# Reshaping a minibinder against a Rieske protein

The target is a Rieske (2Fe-2S) protein from Psychroserpens, possibly just one domain of it.

Target sequence: MRFVIPKIQHLKKTLLMLPIFFLTNCGSDDNINNCNFLFNVGVNATLNLNLPEYSQLLFTSNSVYVPNQGNAGIYVTNVGNDNYRAWDAADPNHAPSSCSLLQIDGANVTCGCADQNEYSLFTGQSLGDQLQCGLKEYRVTLSGANLVISN

Starting binder: NPPNGIFAQLIALGGPAAKELLERKYKERIEDLERQIAEVLRKIDEGPSEELERELENLLAQWREFKEALEEAQAMTPEEFEEYLEKIREHQ

In silico complex, binder last:
Amino acid sequence: MRFVIPKIQHLKKTLLMLPIFFLTNCGSDDNINNCNFLFNVGVNATLNLNLPEYSQLLFTSNSVYVPNQGNAGIYVTNVGNDNYRAWDAADPNHAPSSCSLLQIDGANVTCGCADQNEYSLFTGQSLGDQLQCGLKEYRVTLSGANLVISN
Amino acid sequence: NPPNGIFAQLIALGGPAAKELLERKYKERIEDLERQIAEVLRKIDEGPSEELERELENLLAQWREFKEALEEAQAMTPEEFEEYLEKIREHQ
Repeated sequence: MRFVIPKIQHLKKTLLMLPIFFLTNCGSDDNINNCNFLFNVGVNATLNLNLPEYSQLLFTSNSVYVPNQGNAGIYVTNVGNDNYRAWDAADPNHAPSSCSLLQIDGANVTCGCADQNEYSLFTGQSLGDQLQCGLKEYRVTLSGANLVISN
Repeated sequence: NPPNGIFAQLIALGGPAAKELLERKYKERIEDLERQIAEVLRKIDEGPSEELERELENLLAQWREFKEALEEAQAMTPEEFEEYLEKIREHQ
């Protein structure tokens, strides 16, 4: 094997965590959008809730995955009372990569990167430790039986 | 028509062309971040503030993420990149 894993990667990860901790202690969501880790990608999808592949969205806490939209696809979740929320399936706290694909488990998603960030599909907020970014949200409009997801 | 998602574009291209696209997306983002960092540094030189310092720290965090992502992509062999694409396909 040509290389031992560089210890520099561990130092870089440690240094990245230190500034984030200080910012979260002093910062809040005070009118500054600091969550630009994802690419700006167009989203336009229509889900017909009468179709079998989308009919599970009629029930609260159920989600569907919509590939080929956003950074890594979209999760769409029924959050109750005929309200729906749509989230990019890429971890918003990472540059998009194969590890940053969010894997669904019930009403939560988990990043495949080493930090294994977790988020609620109801709120878009991180579970456990507070993170710099919540899930990237897309607009959802219900028109008849069609959910229209867009940005 | 809306554009395809980023990972959908990588899957459609495959092979070395997809790797080149991924690296180009990271490089373009890095260049844009470096421009924004330079502008914030100019503003700080004119008059520092907590808001500008927070903006700089956030831009640097983004820049570090994309620099690391680019370095990882550049280091992948063709076989490693095919495994990278397969992870994306399995998620779909």

All structures and outcomes here are computed, not measured, and come from evaluating the interface of predicted complexes.

## 1. Asn58→Gln + Glu68→Ala

In the binder's third helix, Asn58 hydrogen-bonds to target Asn34 and Gln132, while Glu68 makes no lasting contact. The calculation finds little difference, so the starting design stays. The longer Gln58 bonds to target Asn33 and the Asn34 backbone, apparently trading one set of polar partners for another.

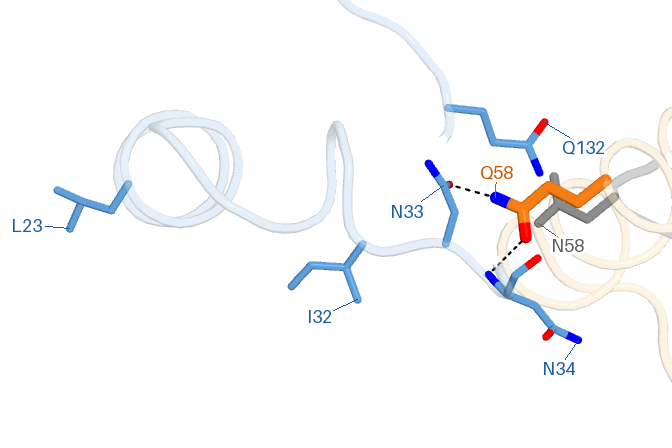
Asn58→Gln near target Asn33, Asn34 and Gln132, with the old side chain gray, the new one orange and target residues blue. The close-ups each come from a single predicted structure, whose polar contacts are dashed; some don't hold up in repeat predictions, and the text doesn't count them.

## 2. Glu57→Gln + Arg64→Gln + Tyr84→Met

Only binder Tyr84, in the fourth helix, engages the target, lying against Ser97 and Ser98 and bonding to the latter's backbone. This mutant is disfavored by the calculation. Methionine still touches target Ser98 but loses the hydrogen bond, a plausible cost, and the binder shifts.

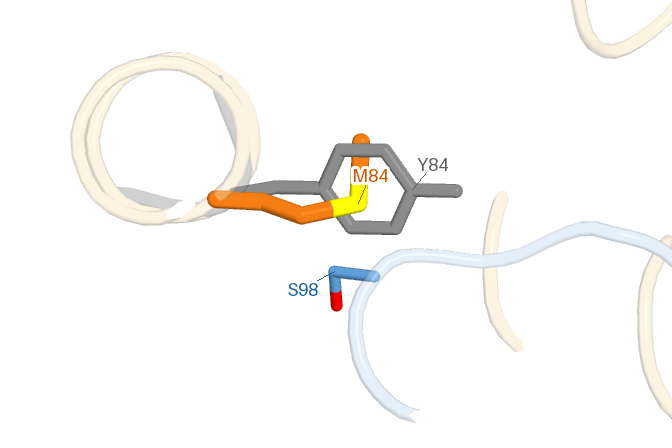
Tyr84→Met beside target Ser98, with the old binder overlaid on the new pose.

## 3. Gln62→Glu + Glu68→Arg + Ala69→Ser

Binder Gln62 rests against target Asn36 and Phe37, Ala69 grazes target Ala95, and Glu68 is free. The prediction is essentially unchanged. Glu62 gains hydrogen bonds to target Asn36 and Gln132, but binder Asn58 loses its own to Gln132 as the pose moves, perhaps cancelling the gain.

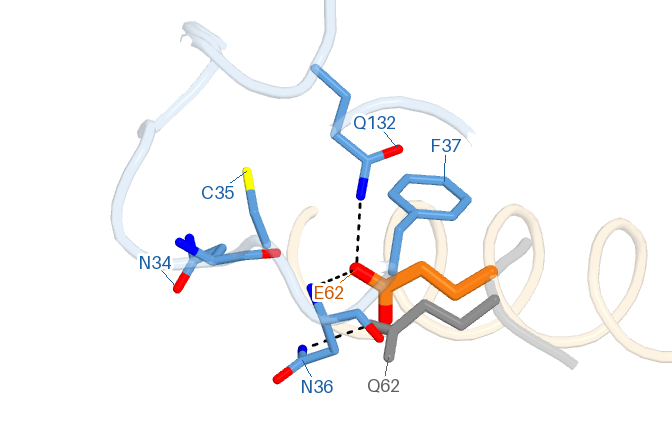
Gln62→Glu near target Asn36, Phe37 and Gln132.

## 4. His91→Leu + Gln92→Trp

Both C-terminal binder residues hydrogen-bond to target Tyr65, and His91 also touches target Leu101 and bonds to the Leu102 backbone. The mutant comes out behind in the prediction. Leu91 meets target Leu101 and Gln103, and Trp92 meets Tyr65 and Pro67, but this packing seemingly cannot repay three lost hydrogen bonds.

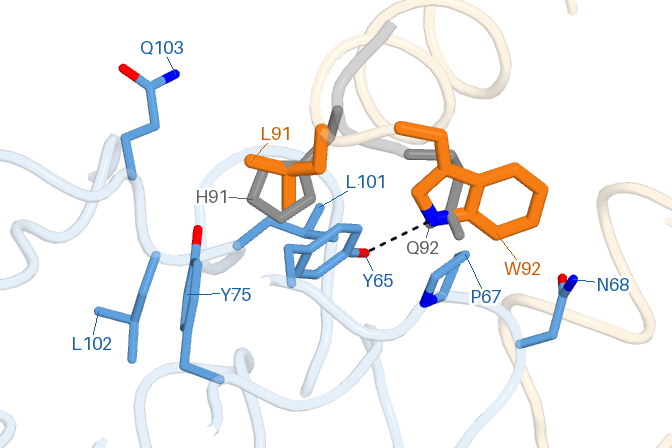
His91→Leu + Gln92→Trp near target Tyr65, Pro67 and Leu101, with the old binder overlaid on the new pose.

## 5. Gln62→Asp + Glu65→Lys + Gln92→Asn

Binder Glu65 bonds to target His94 and the Ala95 backbone and, like Gln62, touches target Phe37. Binder Gln92 bonds to target Tyr65. These mutations are expected to hurt. Asn92 keeps its bond, but Asp62 loses target Asn36 and Lys65 makes only glancing contacts. Losing the carboxylate's two bonds is a likely contributor.

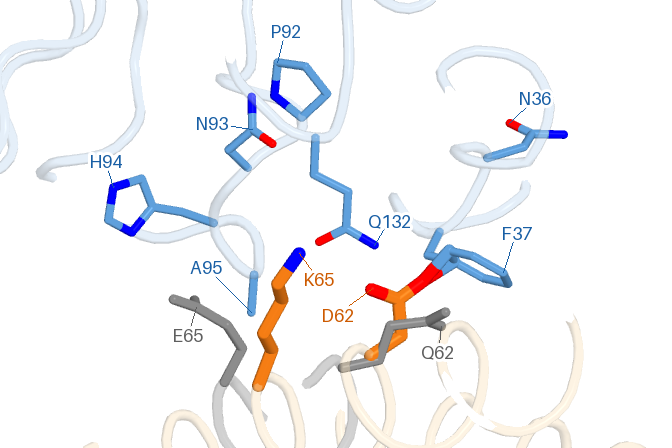
Gln62→Asp + Glu65→Lys near target Phe37, His94 and Ala95.

## 6. Phe7→His + Ile88→Phe

Phe7, in the binder's first helix, nestles among target Ala72, Pro96, Ser97 and Leu101, with a backbone bond to Asn71. Binder Ile88 touches target Ser98 and Leu101. The mutant scores far below the starting design. His7 only skims the target, Phe88 meets target Ala72 instead, and the binder moves. A polar ring probably suits this largely nonpolar pocket poorly, and Phe88 may crowd it.

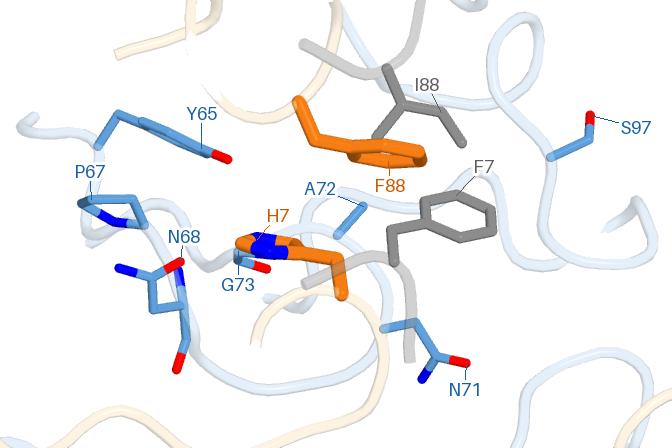
Phe7→His + Ile88→Phe near target Asn71, Ala72 and Ser97.

## 7. Leu60→Trp + Tyr84→Glu

Binder Leu60 has no stable target contact, whereas Tyr84 covers target Ser97 and Ser98. The calculation favors this mutant, which becomes the best design so far. Glu84 hydrogen-bonds to target Ser98, and in the shifted pose binder His91 switches its bond from target Tyr65 to Tyr75. A carboxylate suits a serine partner, though Trp60, still away from the target, could contribute indirectly.

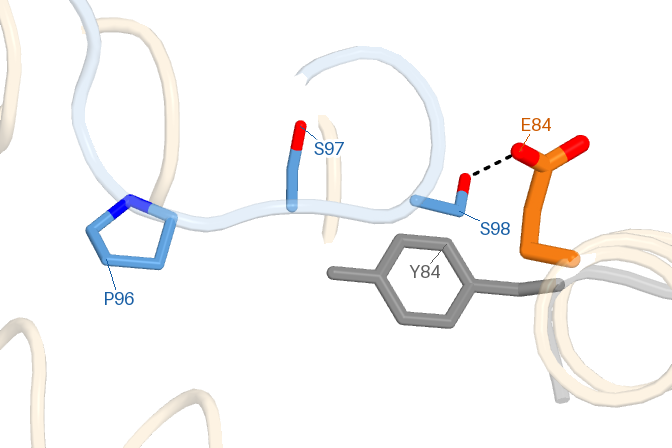
Tyr84→Glu beside target Pro96, Ser97 and Ser98.

## 8. Ile6→Val + Leu41→Arg

Binder Ile6 contacts target Phe39, Val41 and Asn71 and forms a backbone bond with Gly70. Binder Leu41 lies outside the interface. The mutant scores level with the best design so far and is not kept. Val6 loses only target Val41, suggesting that this contact is dispensable.

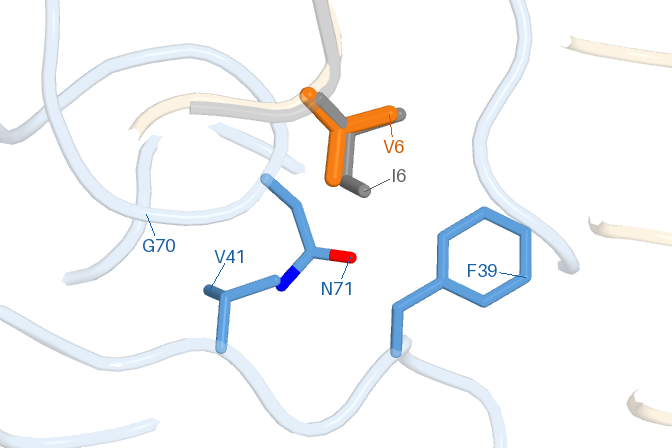
Ile6→Val near target Phe39, Val41 and Asn71.

## 9. Gly5→Ser + Ala8→Ile

Binder Gly5 shares a backbone bond with target Asn68, which Ala8 also touches. The calculation has no clear preference. Ser5 adds bonds to the backbone of target Pro67 and Asn71, and Ile8 reaches Pro67. The contacts do not explain why these additions bring no gain.

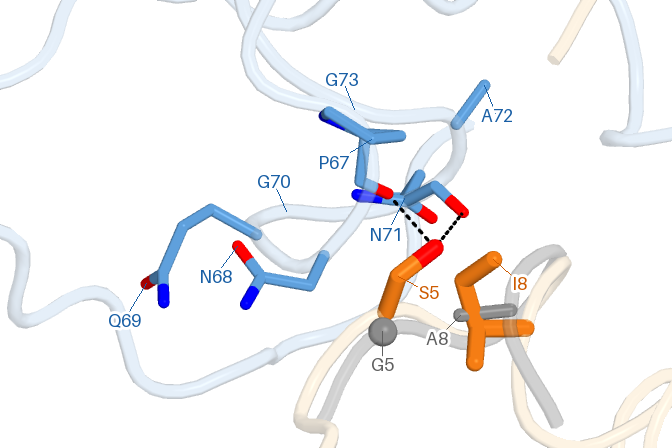
Gly5→Ser + Ala8→Ile along target Pro67, Asn68 and Asn71.

## 10. Asn4→Ala + Phe7→His + Glu65→Asp

Binder Asn4 only brushes the target, Phe7 fills the pocket by target Pro96, and Glu65 bonds to target His94. This mutant falls far behind in the prediction. His7 loses target Pro96 and Ser97, and the shorter Asp65 no longer reaches His94. Histidine at position 7 is again a suspect, though not the only one.

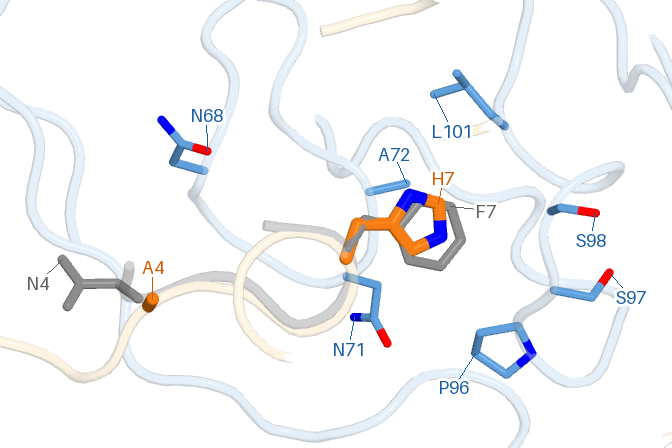
Asn4→Ala + Phe7→His near target Asn68, Ala72 and Pro96.

## 11. Lys25→Ala + Glu84→Phe

Lys25, in the binder's second helix, leans on target Phe39, and Glu84 bonds to target Ser98. The mutant scores below the best design so far. Ala25 still touches Phe39, while Phe84 covers target Ser97 and Ser98 in a shifted pose. Like methionine earlier, it makes no hydrogen bond there, which may be the cost.

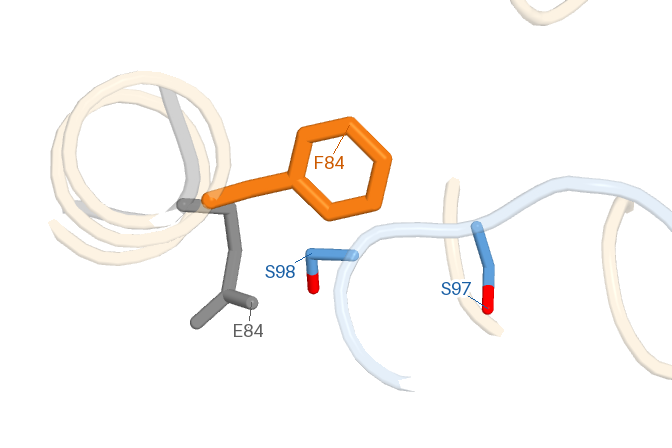
Glu84→Phe beside target Ser97 and Ser98, with the old binder overlaid on the new pose.

## 12. Ile6→Leu + Phe66→Leu

Binder Ile6 sits by target Phe39 and Val41, and Phe66 spans target Phe37, Phe39, Ala95 and Pro96. The result is a predicted tie, and neither mutation is carried forward. Leu6 gives up Val41, while Leu66 retains only Phe37 and Ala95. An aromatic ring appears optional at position 66.

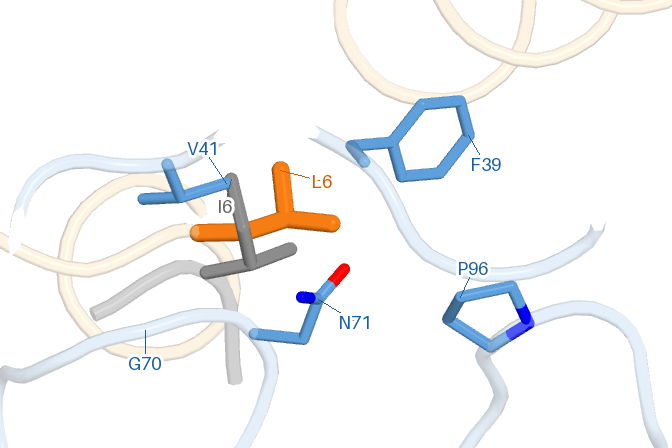
Ile6→Leu near target Phe39, Val41 and Asn71.

## 13. Glu57→Asp + Phe66→Ala

Binder Glu57 has no steady partner, while Phe66 covers the nonpolar patch around target Phe37. The calculation disfavors the pair. Asp57 scarcely touches the target, Ala66 merely grazes target Ala95, and binder Glu65 loses its bond to target His94. Unlike leucine, alanine is probably too small to fill this space.

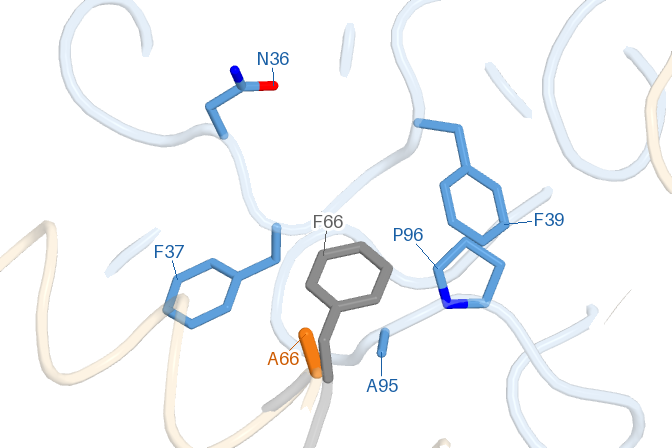
Phe66→Ala near target Phe37, Phe39, Ala95 and Pro96.

## 14. Ile6→Tyr + Glu65→Leu + Glu84→Ser

Binder Ile6 lies against target Phe39, Glu65 bonds to target His94 and Ala95, and Glu84 bonds to target Ser98. The mutant comes out roughly even and is set aside. Leu65 and Ser84 lose all those hydrogen bonds, but Tyr6 reaches target Pro96, so new packing may offset the polar losses.

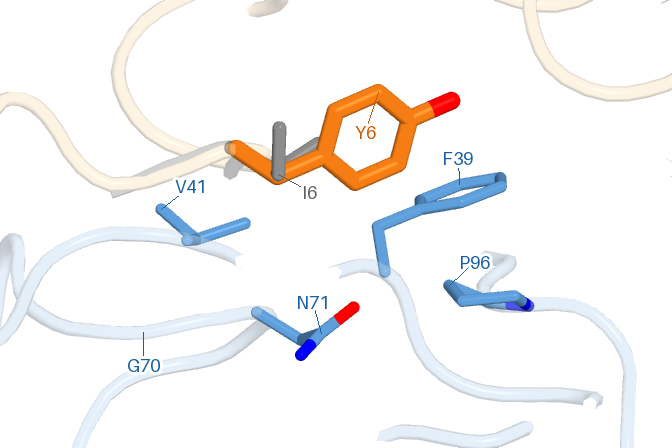
Ile6→Tyr near target Phe39, Asn71 and Pro96.

## 15. Phe7→Tyr + Ala8→Leu + Lys25→Gln

Binder Phe7 occupies the pocket by target Pro96, Ala8 touches target Asn68, and Lys25 touches target Phe39. The combination is expected to hurt badly. Leu8 and Gln25 keep their partners, whereas Tyr7 loses Pro96, touches target Leu101 and bonds to the Ser97 backbone. Accommodating the hydroxyl may misplace the ring, although the contacts hardly explain so large a drop.

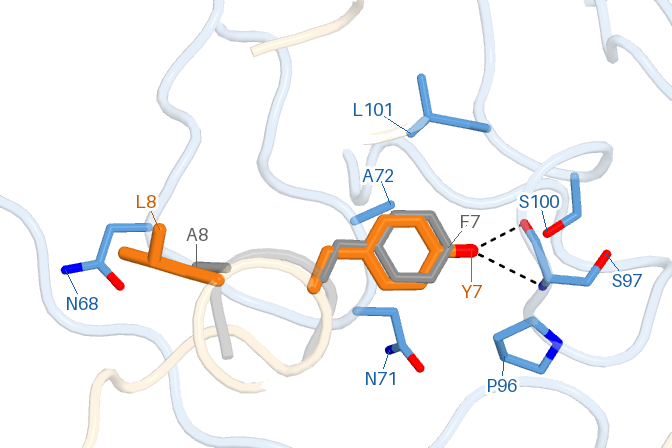
Phe7→Tyr + Ala8→Leu near target Asn68, Pro96, Ser97 and Leu101.

## 16. Asn4→Thr + Phe7→Ile + Tyr26→Trp

Binder Asn4 is peripheral, Phe7 rests against target Pro96, and Tyr26 bonds to that proline's backbone while touching target Phe39. The calculation strongly disfavors this mutant. Thr4 gains a bond to the target Gly42 backbone, but Ile7 and Trp26 both lose Pro96 and the pose shifts. Ile7 is nonpolar, so shape probably matters here too.

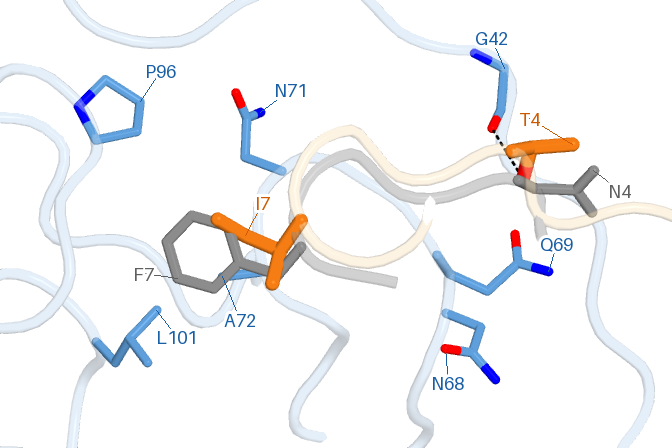
Asn4→Thr + Phe7→Ile near target Gly42, Ala72 and Pro96.

## 17. Glu65→Leu + Glu84→Ser

These binder glutamates supply hydrogen bonds to target His94, Ala95 and Ser98. The mutant lands behind in the prediction. Leu65 keeps only target Phe37, and Ser84 hardly reaches Ser98. Mutant 14 differs only by having Tyr6 and holds level, so that tyrosine evidently compensates for the pair.

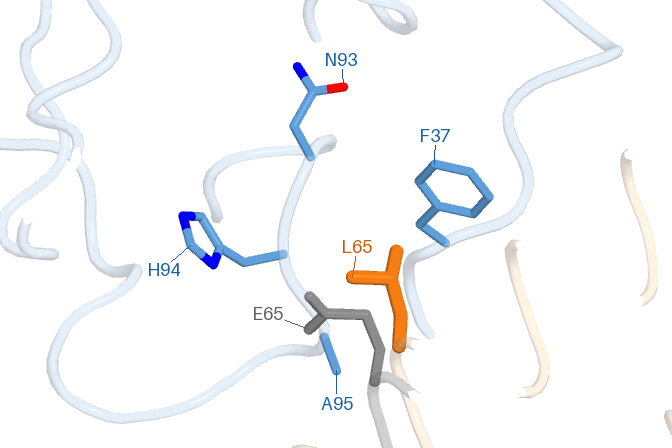
Glu65→Leu near target Phe37, His94 and Ala95.

## 18. Phe66→Leu + Ile88→Leu + His91→Phe

Binder Phe66 covers the patch around target Phe37, and Ile88 touches target Ser98. Binder His91 contacts target Tyr65 and Leu101 and bonds to Tyr75. The mutant comes out ahead in the prediction and is kept. Leu66 holds target Phe37 and Ala95, Leu88 adds Leu101, and Phe91 spreads across Tyr65, Leu101, Leu102 and Gln103. Broader nonpolar packing plausibly outweighs the lost bond, and unlike Leu91 in mutant 4, Phe91 stays against Tyr65. No single mutation can take the credit.

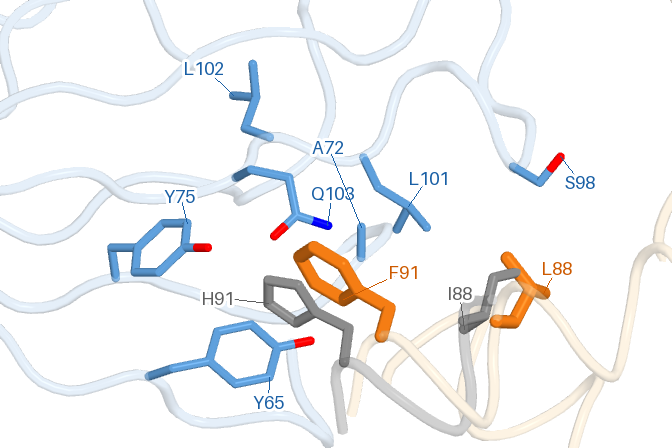
Ile88→Leu + His91→Phe near target Tyr65, Ser98, Leu101 and Gln103.

## What the predictions favor

The best design overall is mutant 18, carrying Leu60→Trp + Phe66→Leu + Tyr84→Glu + Ile88→Leu + His91→Phe. It scores far above the start, with a confidently predicted interface.

Final binder: NPPNGIFAQLIALGGPAAKELLERKYKERIEDLERQIAEVLRKIDEGPSEELERELENLWAQWRELKEALEEAQAMTPEEFEEELEKLREFQ

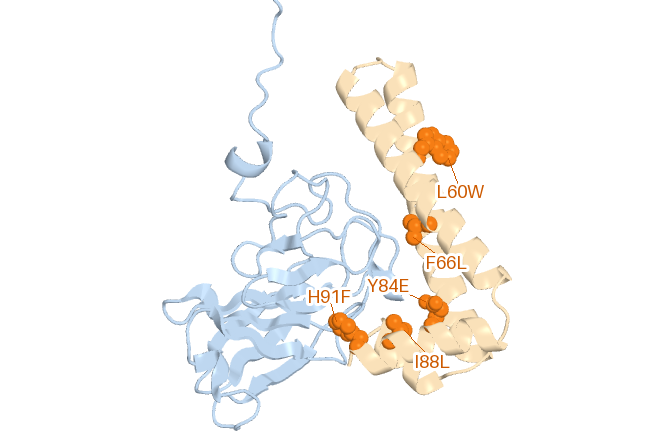
The final complex, with the target pale blue, the binder pale orange and side chains that differ from the start as orange spheres.

The predictions favor phenylalanine at binder position 7, against target Ala72, Pro96 and Leu101, flanked by backbone bonds from binder residues 5 to 7. Every mutant with histidine, tyrosine or isoleucine at position 7 falls far behind, though each carries other mutations too. Position 6 accepts varied hydrophobic side chains against target Phe39, which binder Tyr26 also covers. Position 66 takes leucine or phenylalanine against target Phe37, and the best design places Leu88 and Phe91 around target Leu101.

Among polar contacts, the predictions favor glutamate at binder position 65 for target His94 and Ala95, and a hydrogen-bonding side chain, such as glutamate, at 84 for target Ser98. They argue against removing those bonds without compensation, shrinking position 66 to alanine, or stripping the hydrogen bonds from both 91 and 92. Extra polar contacts at binder positions 5 and 62 bring no evident predicted gain.